Engineer: Which surface of the target does the binder cover?

Analyst: The target is a bacterial YwbE family protein, and our nanobody lies across a patch of strands and loops rich in arginine and lysine. The structures and outcomes here all come from prediction, with no binding ever measured.

Engineer: Here is the target: MAGEYRNELRPGMRVAIVRKQDQRSGTLTVGTIDRLLTSKPYHSRGIKVRLEDGKVGRVRQIDPGAEG

And the starting nanobody, numbered sequentially along its chain: QVQLQESGGGLVQAGGSLRLSCAASGNISSILMMGWYRQAPGKERELVASIWDDGGTTYADSVKGRFTISRDNAKNTVYLQMNSLKPEDTAVYYCAALTEELADSDDDLEDDGYYWGQGTQVTVSS

What does the replacement D107E do?

Analyst: Binder Asp107, in CDR3, only grazes target Arg45. Predicted binding is about the same with glutamate, which finds no stable partner, although binder Asp104 now rests against target Ser39. The starting design remains the current lead.

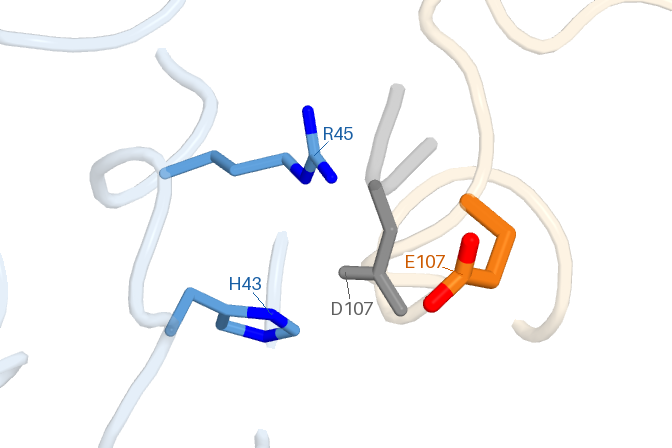
D107E near target His43 and Arg45, with the old side chain gray, the new one orange and target residues blue. Only one of the repeated predictions is pictured each time, with dashes for its possible hydrogen bonds; the text goes by what most predictions agree on, which may be fewer bonds.

Engineer: And the same lengthening in CDR2, D54E?

Analyst: Binder Asp54 forms salt bridges with target Arg35 and Arg50. Modelled binding holds level, so we keep aspartate. Glutamate retains both bridges but approaches the like charge of target Asp34, which may offset any benefit of its reach.

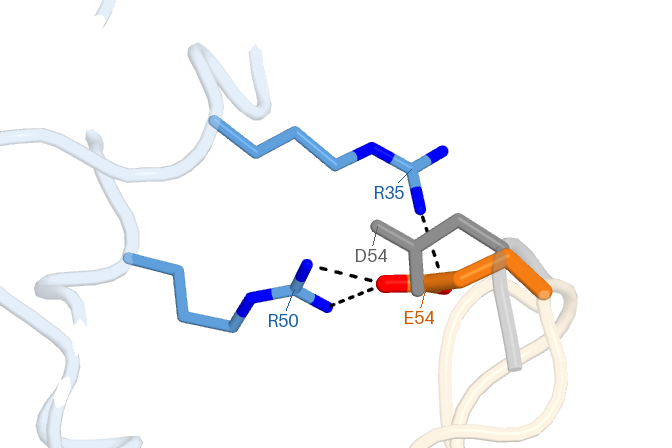
D54E with target Arg35 and Arg50.

Engineer: What about D54S+T58S+D107I?

Analyst: Besides the bridging Asp54, this replaces binder Thr58 and Asp107, which brush target Gly54 and Arg45 respectively. The combination is predicted to diminish binding and is dropped. No reliable pose emerges. Losing the bridges could matter, but three replacements share the result.

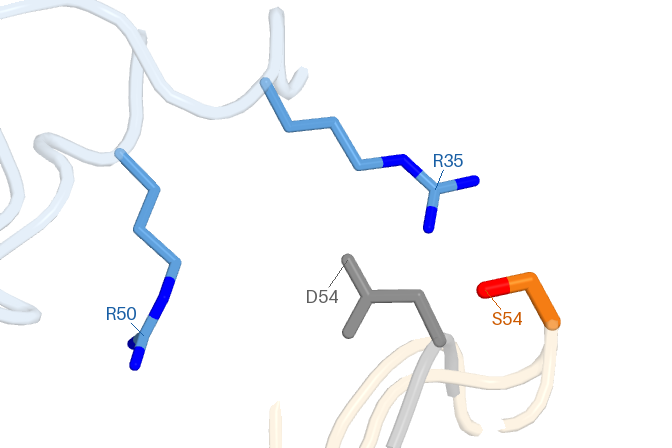
D54S with target Arg35 and Arg50.

Engineer: How does D106A+D111S fare?

Analyst: Binder Asp106 holds target Arg58 through a salt bridge and a backbone hydrogen bond, while Asp111 has no lasting contact. Expected binding hardly moves, and the current lead stays. The variant's placement is uncertain, so I can't say whether anything makes up for the bridge.

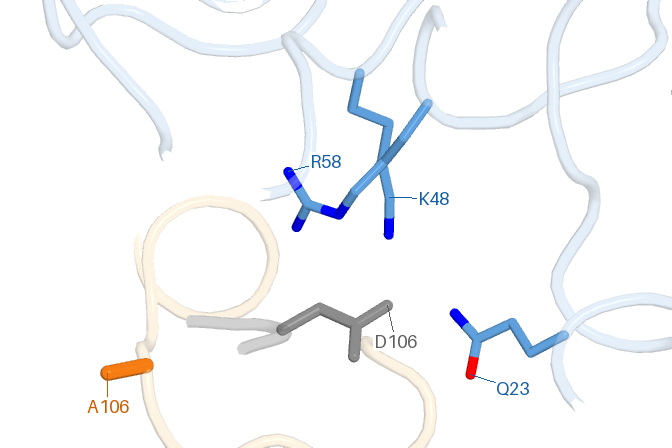
D106A laid onto the earlier design's pose, with target Gln23, Lys48 and Arg58.

Engineer: Suppose we take D54N alone.

Analyst: That swaps the acid between target Arg35 and Arg50 for a neutral amide of similar size. It is predicted to diminish binding, so aspartate stays. There is no trustworthy pose, but weaker attraction to the arginines is a plausible cause.

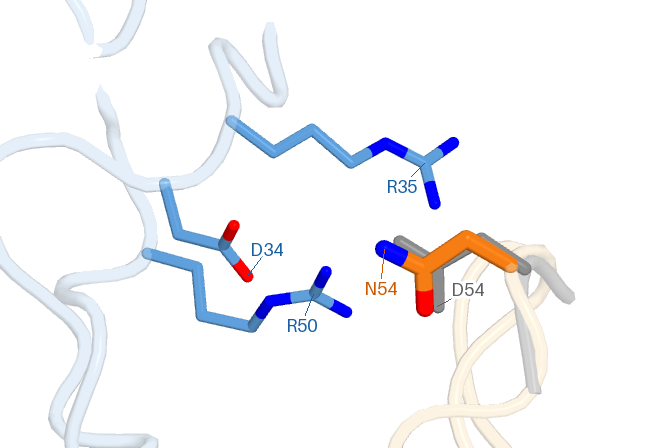
D54N laid onto the earlier design's pose, with target Asp34, Arg35 and Arg50.

Engineer: Then what about D53A+D54P+D107N?

Analyst: Binder Asp53 also pairs with target Arg35, so this removes both CDR2 acids, along with the one grazing Arg45. Predicted binding is roughly unchanged, and we keep the current lead. With the pose unresolved, contacts can't explain this, but it cautions against calling the charge at binder position 54 indispensable.

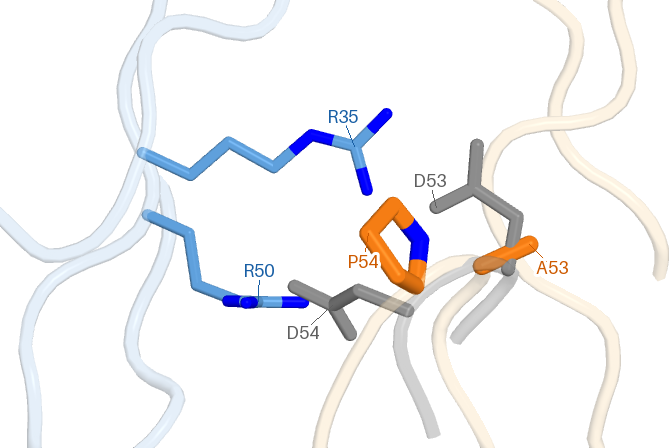
D54P+D53A laid onto the earlier design's pose, with target Arg35 and Arg50.

Engineer: What does an aromatic ring do, with D107Y?

Analyst: In place of Asp107 and its light touch on target Arg45, it leaves modelled binding much as before. Tyrosine merely skims target Arg58, apparently too little to matter, and isn't kept.

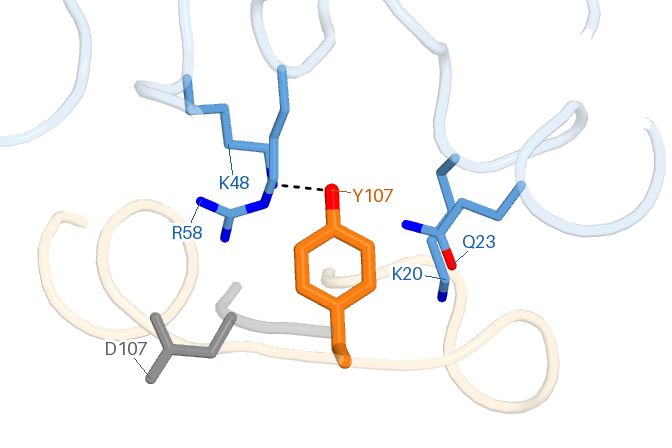
D107Y with the old binder laid onto the new pose, showing target Lys20, Gln23, Lys48 and Arg58.

Engineer: And D111S+D112W?

Analyst: Binder Asp111 has no steady partner, and Asp112 just reaches target Lys20. The prediction shows no real change in binding, so neither replacement is retained. Ser111 stays free, Trp112 lies against target Lys20 and Gln21, and the backbone of binder Leu109 hydrogen-bonds to Lys20. Extra contact need not bring an advantage.

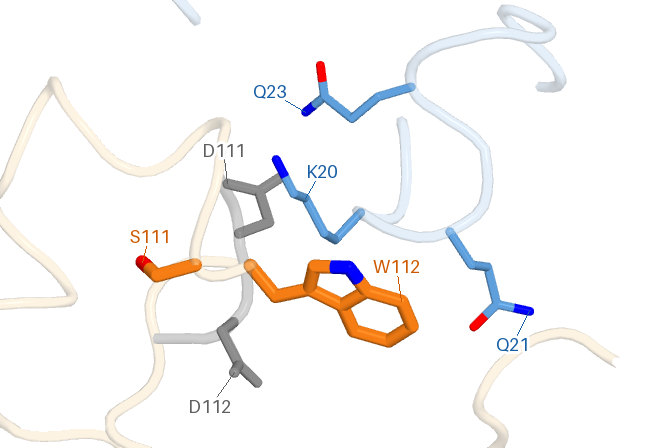
D112W+D111S with target Lys20, Gln21 and Gln23.

Engineer: What happens with L109P?

Analyst: In the current lead, binder Leu109 has no persistent contact with the target. Proline is predicted to boost binding, and this becomes the current lead. It only brushes target Lys20 and Gln23, so I suspect its ring helps by restricting the backbone of the long CDR3.

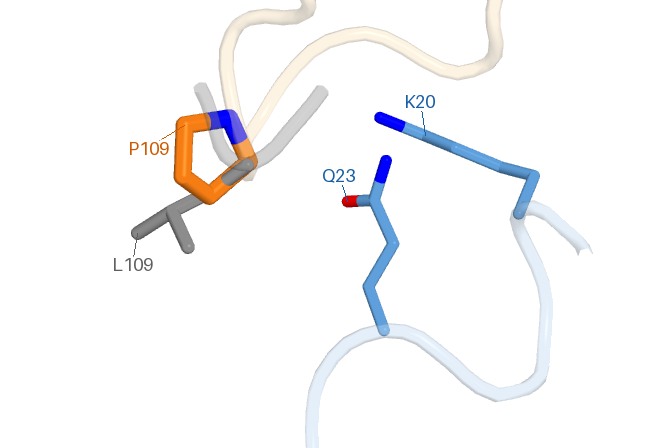
L109P with target Lys20 and Gln23.

Engineer: On that background, how does L98Y do?

Analyst: Binder Leu98, at the start of CDR3, lightly touches target Leu37. Tyrosine is predicted to diminish binding, so leucine stays. No dependable pose results, though the larger, more polar ring may fit poorly here.

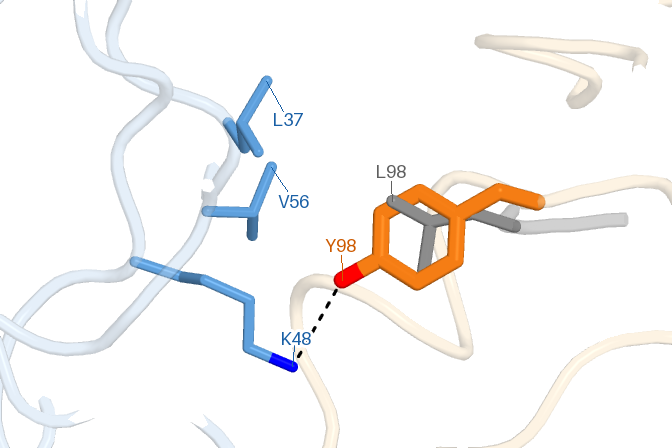
L98Y with target Leu37, Lys48 and Val56.

Engineer: What about S105Y+D111E?

Analyst: In the current lead, binder Ser105 and Asp111 make backbone hydrogen bonds to target Arg58 and Lys20 respectively. Together the replacements are predicted to diminish binding, and we discard them. Larger side chains might disturb the loop shape behind those bonds, but the pose is uncertain and neither can be singled out.

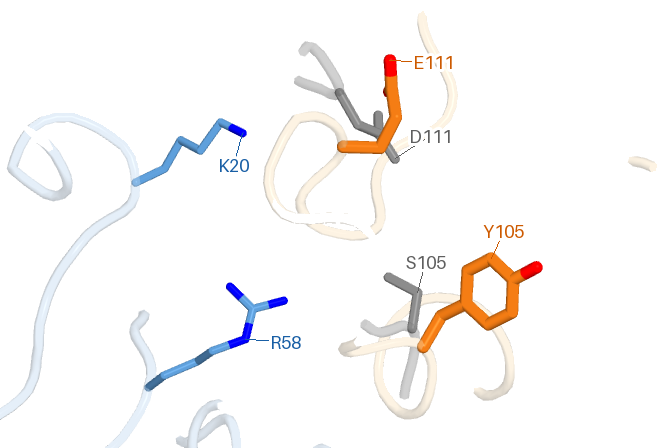
S105Y+D111E with target Lys20 and Arg58.

Engineer: And W52M+S105N?

Analyst: Binder Trp52 rests on target Leu37, Arg50 and Val56, while Ser105 has its backbone bond to Arg58. This pair is predicted to diminish binding and is set aside, with no clear pose to inspect. Methionine lacks the broad, flat face that suits aliphatic and arginine side chains, though Asn105 could also be responsible.

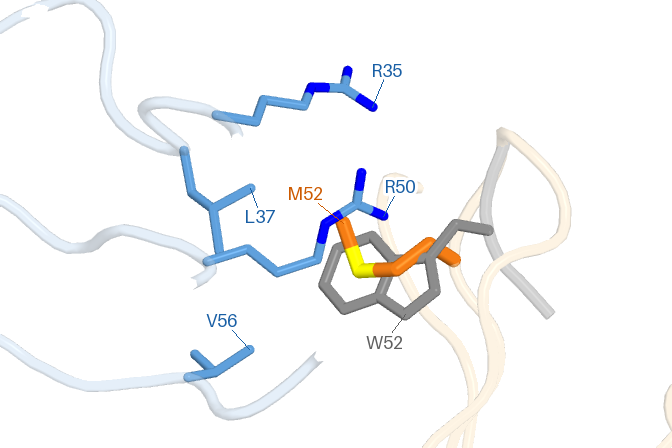
W52M with target Arg35, Leu37, Arg50 and Val56.

Engineer: What comes of D108N+G113D?

Analyst: Binder Asp108 now makes a backbone hydrogen bond to target Lys20, and Gly113 has no regular partner. The pair is predicted to boost binding and joins the current lead. Asn108 keeps that bond and adds one to target Arg45, while Asp113 settles against Lys20. Binder Asp107 gains a backbone bond to target Gln23, and Asp104 loses one to His43. Moving an acid along the loop may suit the lysine, but the credit is shared.

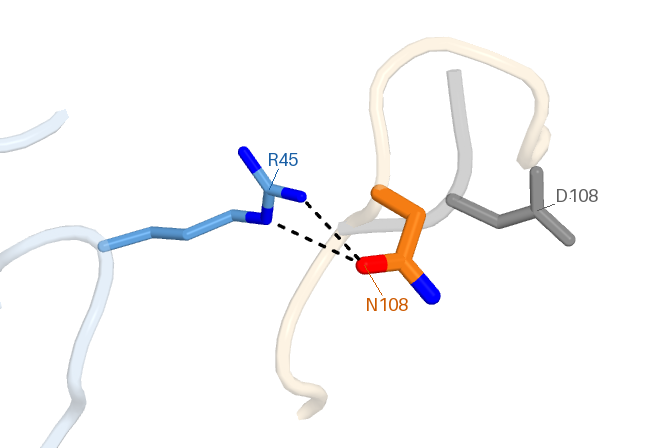
D108N with target Arg45.

Engineer: What do you see for I28V+T57I?

Analyst: Neither binder Ile28 in CDR1 nor Thr57 in CDR2 has a steady hold on the target. The replacements are predicted to boost binding, so both go into the current lead. The new residues also stay off the target, so contacts don't explain the gain.

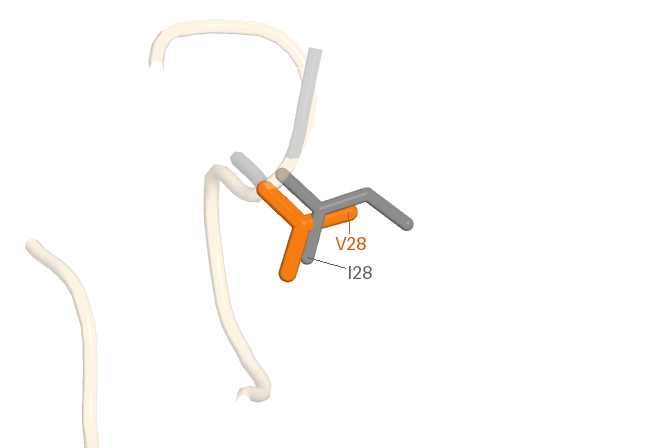
I28V, with no target residue close enough to be drawn.

Engineer: How about D53N+D104L?

Analyst: Binder Asp53 bridges to target Arg35. Asp104 nestles against target Thr38, Ser39 and Lys40, hydrogen-bonding to the latter two and to His43. The pair is predicted to diminish binding and isn't adopted. Asn53 has no partner, Leu104 only skims Ser39, and the pose shifts.

Binder Glu44, Leu47 and Ser50 pick up target Arg19, Gly54 and Arg50 respectively, while binder Trp52, Asp54 and Ala103 lose target Val56, Arg50 and Leu37. The new contacts apparently fail to compensate.

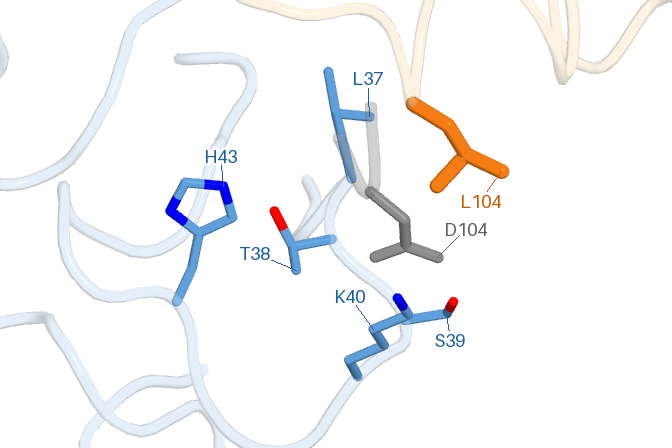
D104L with target Leu37, Thr38, Ser39, Lys40 and His43.

Engineer: And M33V+M34I+D104L?

Analyst: The binder's two CDR1 methionines have no stable target contacts, and Asp104 has the polar network just described. This set is predicted to boost binding and becomes the current lead. Again the pose shifts. Binder Val33 leans on target Arg50, Ile34 makes no contact, and Leu104 grazes target Thr38.

Binder Leu47 meets target Asp53, Ser50 hydrogen-bonds to target Arg50, and Trp52 bonds to target Asp34 while leaving Val56. The binder's Asp53 loses its bridge to Arg35, and its Asp54 loses the one to Arg50. Since D104L appears in trials with opposite outcomes, its companions seem to matter, perhaps because the shorter CDR1 side chains suit the shifted pose.

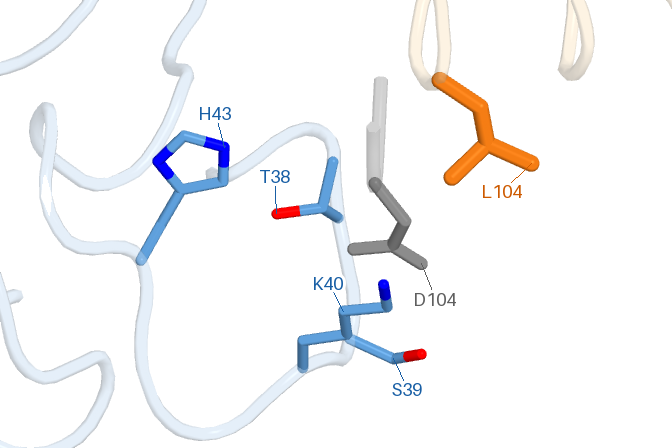
D104L with target Thr38, Ser39, Lys40 and His43.

Engineer: What does L98I do?

Analyst: Binder Leu98 now lightly touches target Leu37, Arg50 and Val56. Computed binding is essentially the same, so leucine stays. Isoleucine sits more firmly on Leu37 and Arg50, and binder Leu47 reaches target Gly54, but binder Val33 and Tyr114 lose contacts with Arg50. It looks like an even trade.

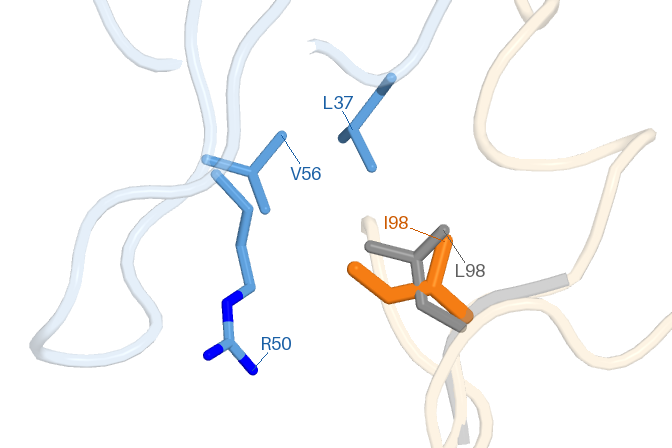
L98I with target Leu37, Arg50 and Val56.

Engineer: Which design is best overall?

Analyst: The one carrying I28V+M33V+M34I+T57I+D104L+D108N+L109P+G113D. Its predicted binding is far better than the start's, though its modelled interface is only moderately certain.

Its sequence is: QVQLQESGGGLVQAGGSLRLSCAASGNVSSILVIGWYRQAPGKERELVASIWDDGGITYADSVKGRFTISRDNAKNTVYLQMNSLKPEDTAVYYCAALTEELALSDDNPEDDDYYWGQGTQVTVSS

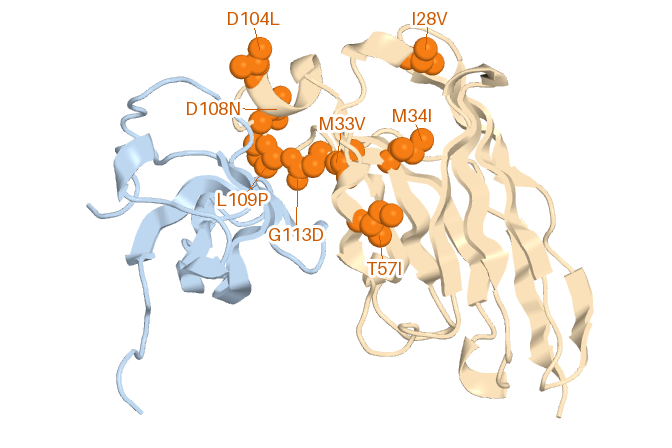
The final complex, with the target pale blue, the binder pale orange and side chains that differ from the start as orange spheres.

Engineer: So what does this target want from a binder?

Analyst: The predictions favor acids placed at its basic residues: binder Asp54 at target Arg35, Asp107 at Arg45 and Arg58, and Asp113 at Lys20. Asp107 takes that role only as the design evolves, having tolerated replacement at the start.

They also favor aromatic cover, with binder Trp52 over target Asp34, Arg35, Leu37 and Arg50, and Tyr114 on Val56. Target Arg50 is a hub, with binder Val33 against it and hydrogen bonds from Ser50 and Tyr114. Binder Thr58 offers a hydrogen bond to target Asp34, and framework Leu47 rests on target Asp53.

CDR3 shape appears to count too. Proline is favored at binder position 109, and backbone hydrogen bonds link binder Leu102, Ala103 and Ser105 to target Lys48, Asp107 to Gln23, and Asp112 to Lys20.

In the binder, the predictions argue against tyrosine at 98 and asparagine at 54. Less certainly, because these came in combinations, they discourage giving up Trp52, enlarging Ser105, or pairing Asn53 with Leu104.